# Changing a minibinder against an archaeal carboxymuconolactone decarboxylase family protein

The target is a carboxymuconolactone decarboxylase family protein from a Candidatus Jordarchaeia archaeon, possibly a single domain of it. The site is mostly helical and mixes hydrophobic with charged side chains.

Target sequence: MSPKGEEALKAFQKFSEEFPEDFKRFTAFAAKPYAFFDPKTRELIITTILATKGYESEFKFHLNELVRNGFTVEELRNLLLLILTYLGAPKFLQVFRWCKEEGKL

Starting binder, 71 residues with two helices: MSESEKKLSSKERKAAYDFFEKFVRSFTYSLVKDEGVSKEEAKKVYKKMKKAFDKALEELEKEEEEEEKKQ

All structures and outcomes here are computed, with nothing measured in an assay. Each variant is built on and compared with the parent, the best design so far.

## Glu63→Lys

Q: What does reversing a charge in helix 2 do?

A: Predicted affinity falls, and the change is dropped. Binder Glu63 forms a salt bridge with target Lys24, despite lying near target Glu21. The variant cannot be placed reliably, perhaps because lysine turns that attraction into repulsion.

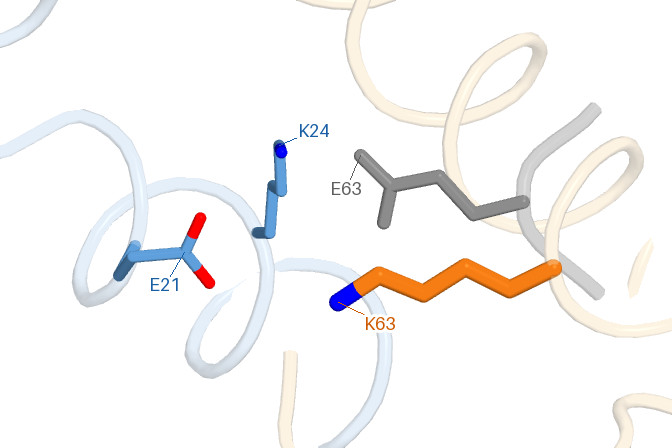
Glu63→Lys near target Glu21 and Lys24, with the old side chain gray, the new one orange and target residues blue. Throughout, dashed lines are the polar contacts of just the one model drawn; the text counts only contacts that most of the models share.

## Glu5→Asp/Lys22→Thr/Lys48→Ile

Q: How does the binder fare with two fewer lysines and a shorter acid?

A: It ranks higher and becomes the parent. Ile48 keeps the old contact with target Leu9 and adds Gln13, plausibly suiting a greasy surface. Thr22 gives up a salt bridge to target Glu65, which binder Arg25 takes over, and escapes the like charge of target Arg68. Asp5 only grazes the target. The changes share the credit.

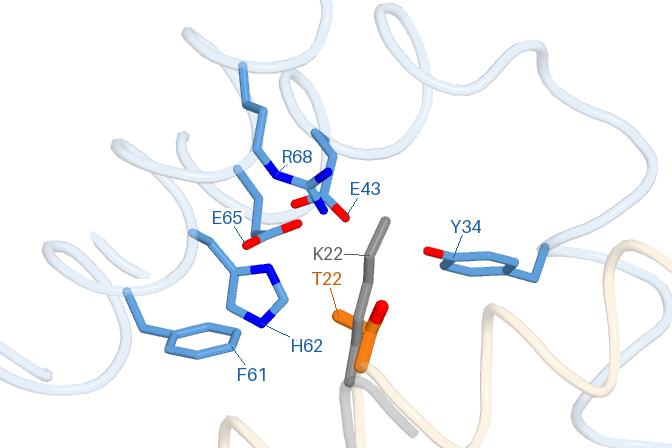
Lys22→Thr with target Tyr34, Phe61, Glu65 and Arg68.

## Lys6→Arg/Ala15→Phe/Thr22→Leu

Q: What comes of larger side chains in the leading loop and helix 1?

A: The variant comes out behind in the prediction. Phe15 adds target Tyr34 to its contact with Ala35, and Leu22 settles against target Phe61, His62 and Glu65. However, Arg6 lacks the lysine's salt bridge to target Glu21, and binder Leu31, Val37 and Glu41 lose contacts. The added bulk may shift the helix.

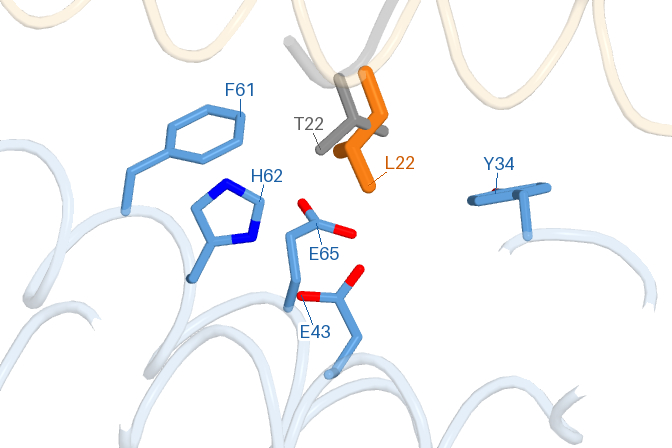
Thr22→Leu with target Phe61, His62 and Glu65.

## Arg25→Ile/Ser30→Tyr/Val37→Leu

Q: How do these more hydrophobic side chains perform?

A: Predicted affinity falls sharply, and no dependable pose emerges. In the parent, Arg25 touches target Phe61 and Glu65, Ser30 brushes target Ser57 and Glu58, and Val37 rests on target Lys4. Tyrosine may be too large for position 30, though no change is isolated.

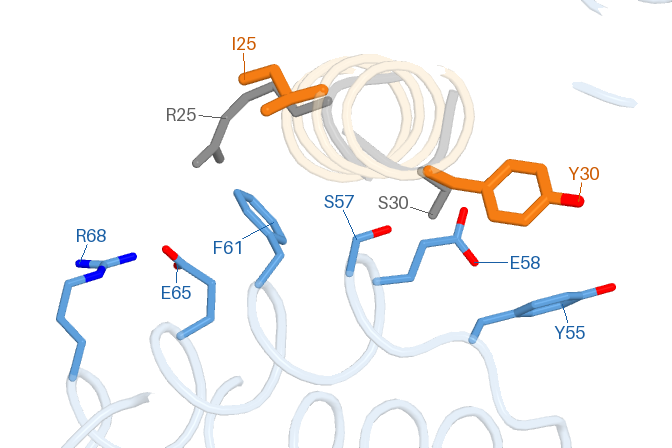
Arg25→Ile/Ser30→Tyr with target Ser57, Glu58, Phe61 and Glu65.

## Lys44→Arg/Met49→Ile/Glu59→Val

Q: What happens when helix 2 takes these changes?

A: The variant ranks far lower, with its placement uncertain. The parent's Lys44 lies against target Met1, Met49 against target Phe12, and Glu59 pairs with target Lys24. Valine cannot make that salt bridge, and branched isoleucine may fit less well than flexible methionine.

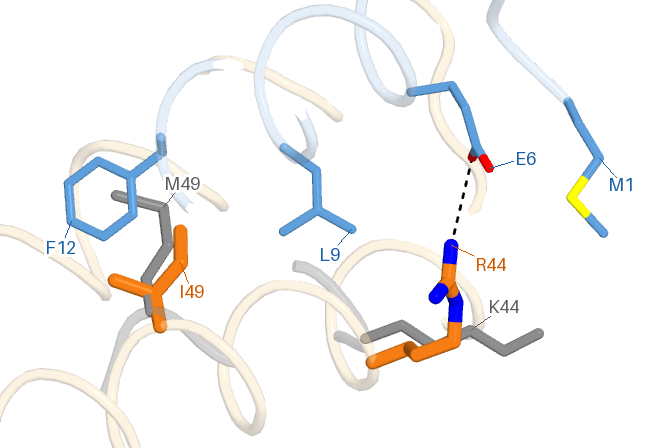
Met49→Ile/Lys44→Arg with target Met1, Leu9 and Phe12.

## Phe20→Arg

Q: What follows when an aromatic residue in helix 1 becomes charged?

A: Predicted affinity rises greatly, making this the parent. Phe20 lies against target Thr27 and Ala30, whereas Arg20 holds no lasting contact. Binder Leu8 now meets target Ala31, and binder Lys11 hydrogen-bonds to the backbone of target Ala35. Removing the ring may let the binder seat better, but the arginine's own contacts do not explain the gain.

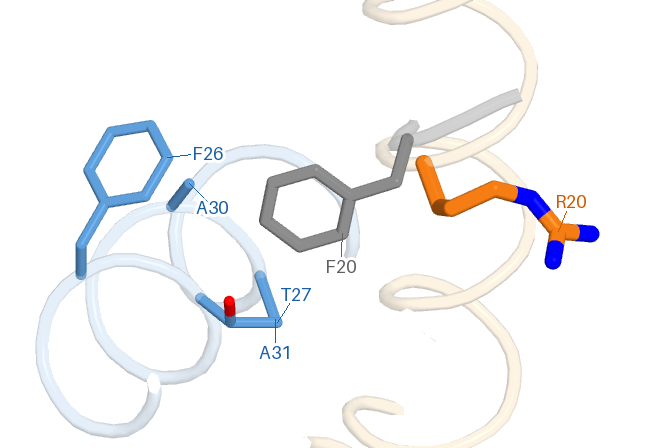
Phe20→Arg with target Phe26, Thr27, Ala30 and Ala31.

## Ala15→Pro/Asp34→Gly/Phe53→His

Q: How does the design respond to proline, glycine and histidine in its helices?

A: It comes out far behind in the prediction, without a trustworthy pose. Ala15 normally sits on target Tyr34 and Ala35, and Asp34 hydrogen-bonds to target Ser57. Proline and glycine tend to destabilize helices, while histidine is more polar than Phe53, which nestles among target Phe12, Phe23, Phe26 and Thr27. Any of these could be responsible.

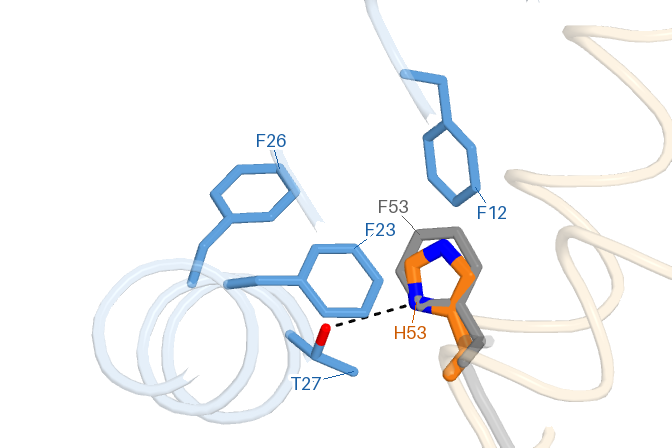
Phe53→His with target Phe12, Phe23, Phe26 and Thr27.

## Ser30→Val/Glu41→Asp/Ala52→Ile

Q: What is the effect of two branched side chains and a shorter acid?

A: Predicted affinity is essentially unchanged, so the parent stays. Val30 trades a hydrogen bond to target Glu58 for packing against Ser57 and Glu58. Asp41 keeps the hydrogen bond to the backbone of target Ser2, and Ile52 additionally reaches target Gln13. Contacts lost by the binder's leading loop may offset the gains.

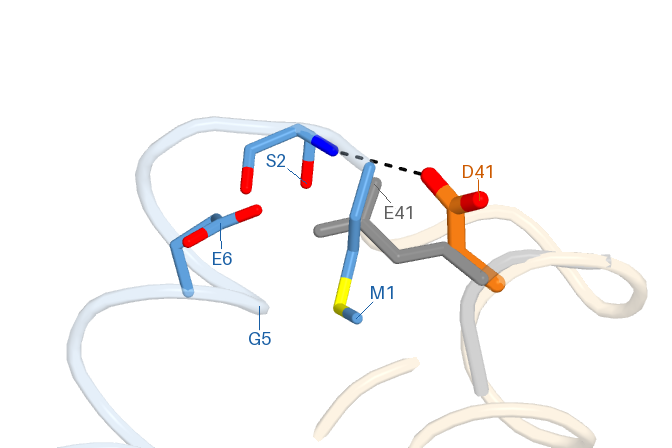
Glu41→Asp with target Met1 and Ser2.

## Ser30→Val/Glu35→Lys/Glu41→Asp

Q: What if Val30 and Asp41 are combined with a charge reversal in the connecting loop?

A: This combination ranks higher and is carried forward. Val30 packs as before, and Asp41 hydrogen-bonds to both backbone and side chain of target Ser2. Position 35 only skims target Lys4 with either charge, so its contacts explain little. The difference from the previous variant could reflect gaining Lys35 or keeping Ala52.

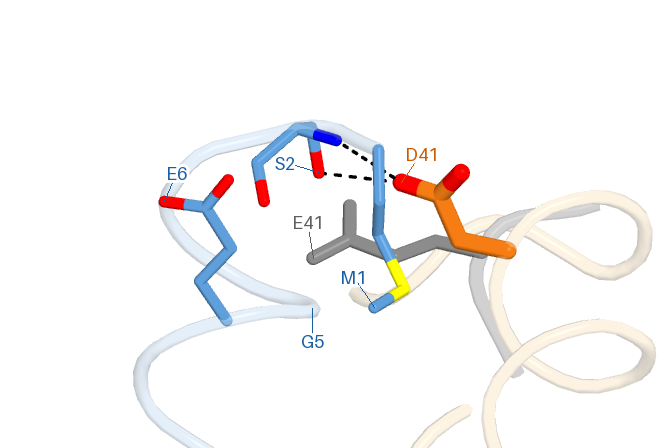
Glu41→Asp with target Met1, Ser2, Gly5 and Glu6.

## Phe23→Glu/Arg25→Leu/Asp41→His

Q: How does redistributing charge across both helices turn out?

A: Predicted affinity drops steeply. Binder Phe23 packs against target Phe26, a contact that glutamate abandons. Leu25 keeps target Phe61 but cannot pair with Glu65, and His41 retains the hydrogen bond to the backbone of target Ser2. An acid beside an aromatic patch is a plausible cause.

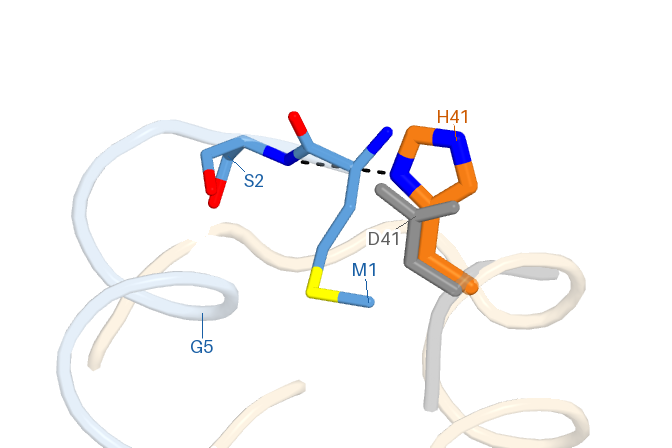
Asp41→His with target Met1, Ser2 and Gly5.

## Lys7→Arg/Glu12→Asn/Ser26→His

Q: What do these polar exchanges do?

A: The variant ranks about level and is set aside. His26 extends beyond target Phe61 to Glu58 and hydrogen-bonds to His62. Meanwhile, position 7 loses its backbone hydrogen bond to target Lys32, and position 12 its salt bridge to the same lysine. These effects may cancel.

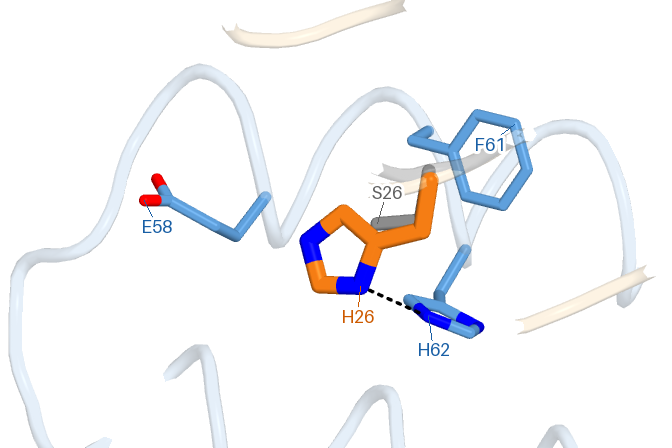
Ser26→His with target Glu58, Phe61 and His62.

## Lys6→Leu/Val45→Ala/Leu60→Ile

Q: How do aliphatic changes in the leading loop and helix 2 fare?

A: They come out ahead in the prediction, giving a new parent. Leu6 still lies against target Arg25, without the lysine's repulsion or its salt bridge to target Glu21. Ala45 keeps target Leu9 but releases Met1, and Ile60 stays on target Lys24. Binder Phe23 gains target Phe12, and binder Phe27 gains target Ala8 and Leu9, suggesting that the changes together tighten the packing.

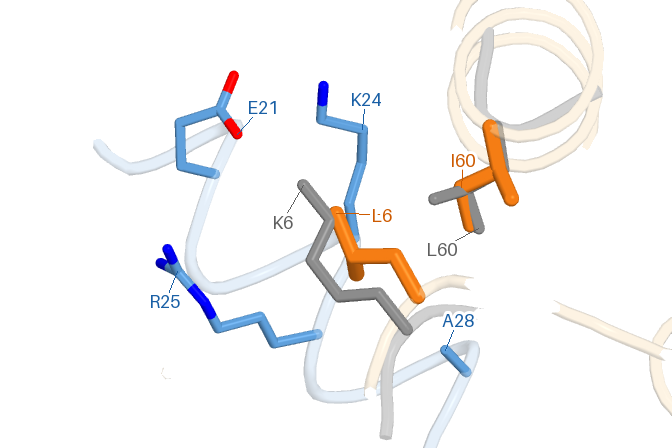
Lys6→Leu/Leu60→Ile with target Glu21, Lys24, Arg25 and Ala28.

## Arg25→Gly

Q: What happens when this side chain in helix 1 is removed?

A: Predicted affinity holds steady, and the parent is kept. Glycine loses the salt bridge to target Glu65 and most contact with Phe61, but also avoids repulsion from target Arg68. Binder Arg25 thus seems dispensable, so its loss alone probably does not explain the earlier Ile25 and Leu25 variants.

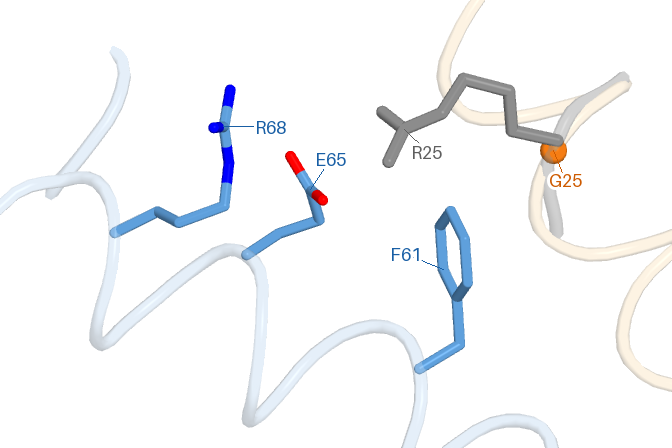
Arg25→Gly with target Phe61, Glu65 and Arg68.

## Ser2→Asn

Q: What does a polar swap at the binder's N-terminus do?

A: The ranking stays about the same, and the change is not adopted. Neither residue touches the target consistently, which fits the result.

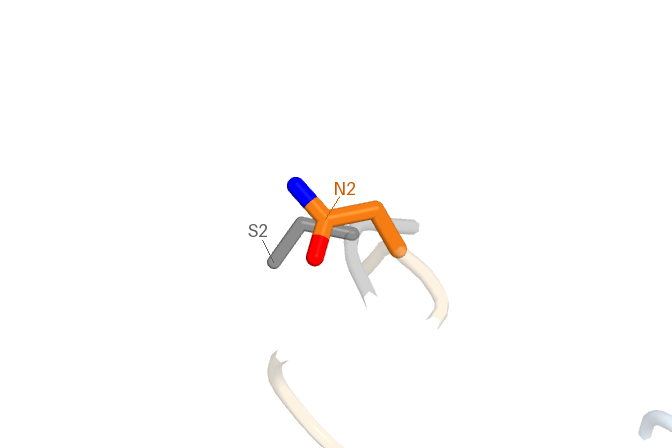
Ser2→Asn, with no target residue near enough to draw.

## Met1→Phe/Tyr29→Gln/Phe53→Met

Q: What results from adding one aromatic ring and removing two?

A: The variant ranks lower. Phe1 keeps target Phe29 but loses target Arg25, and Gln29 keeps target Phe61 but loses Ser57. Met53 no longer reaches target Phe26, so it may fill the aromatic patch less well, though the other changes could contribute.

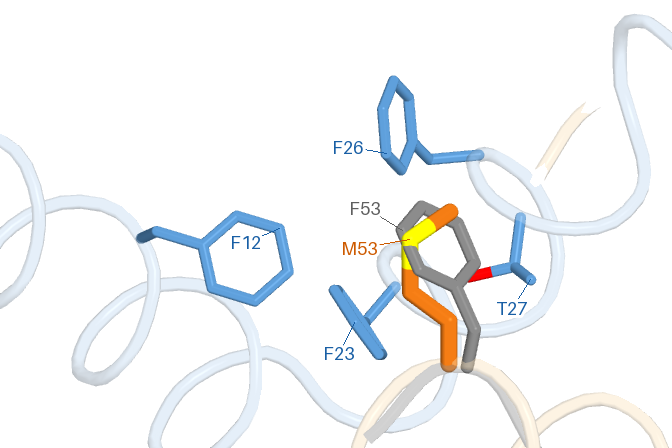
Phe53→Met with target Phe12, Phe23, Phe26 and Thr27.

## Asp5→Gly/Ser26→Leu/Val30→Tyr

Q: How does a loop glycine perform alongside more bulk in helix 1?

A: Predicted affinity falls. Gly5 loses the aspartate's faint contacts, while Leu26 adds target Glu58. Tyr30 scarcely meets Glu58 and leaves target Ser57, where valine packs against both. Both Tyr30 variants rank lower, hinting at limited room, though each carries other changes.

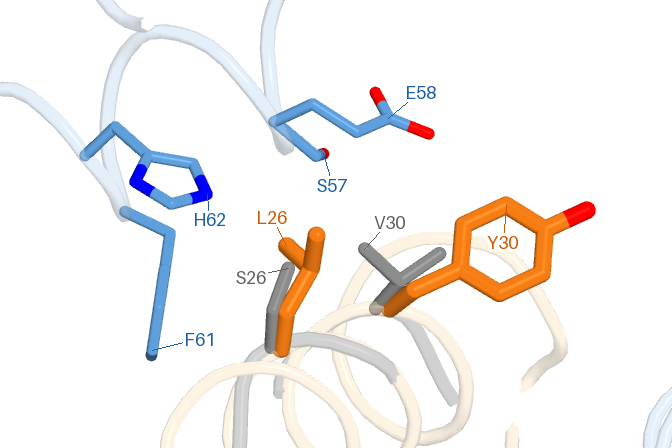
Ser26→Leu/Val30→Tyr with target Ser57, Glu58, Phe61 and His62.

## Glu12→Lys/Phe23→Leu/Lys35→Glu

Q: What comes of two charge reversals and a smaller hydrophobic residue?

A: The variant finishes far behind in the prediction. Lys12 loses the salt bridge to target Lys32 and may repel it. Leu23 keeps target Phe26 but loses target Phe12. Glu35 touches target Ser2 and Lys4 just as lysine does, so the other changes are likelier causes.

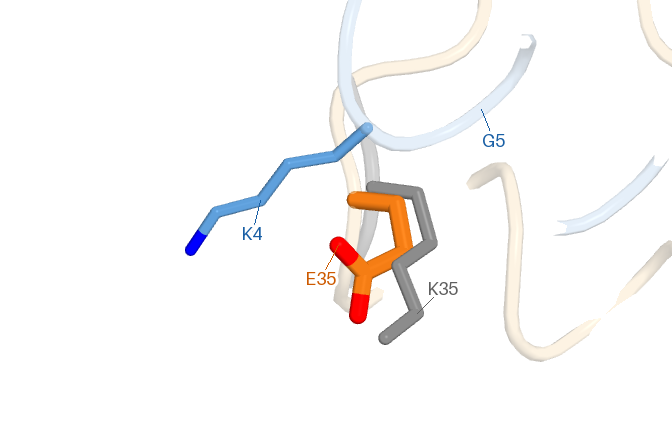
Lys35→Glu with target Lys4 and Gly5.

## The best design

The best design is the parent formed by Lys6→Leu/Val45→Ala/Leu60→Ile. It also carries Glu5→Asp/Lys22→Thr/Lys48→Ile, Phe20→Arg and Ser30→Val/Glu35→Lys/Glu41→Asp. It ranks far above the start, with a confidently predicted interface.

Final sequence: MSESDLKLSSKERKAAYDFRETFVRSFTYVLVKDKGVSKEDAKKAYKIMKKAFDKALEEIEKEEEEEEKKQ

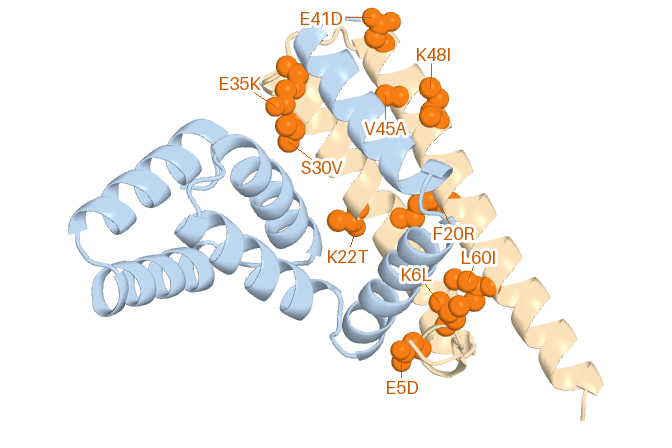
The final complex, with the target pale blue, the binder pale orange and side chains that differ from the start as orange spheres.

## What this target wants

The predictions favor hydrophobic packing against target Leu9, Phe12, Phe23 and Phe26, supplied by binder Phe19, Phe23, Phe27, Ile48, Met49 and Phe53. They also favor acids at binder positions 12, 59 and 63, facing target Lys32 and Lys24. Compact residues appear to suit binder positions 15, 22, 30 and 45, and Asp41 hydrogen-bonds to the target's N-terminus. Binder positions 2 and 25 tolerate asparagine and glycine respectively.

The predictions disfavor phenylalanine at binder position 20 relative to arginine, and lysine at 63. More tentatively, since these changes come in groups, they argue against lysine at 12, tyrosine at 30, proline within helix 1, and replacing the binder's rings at 23 and 53.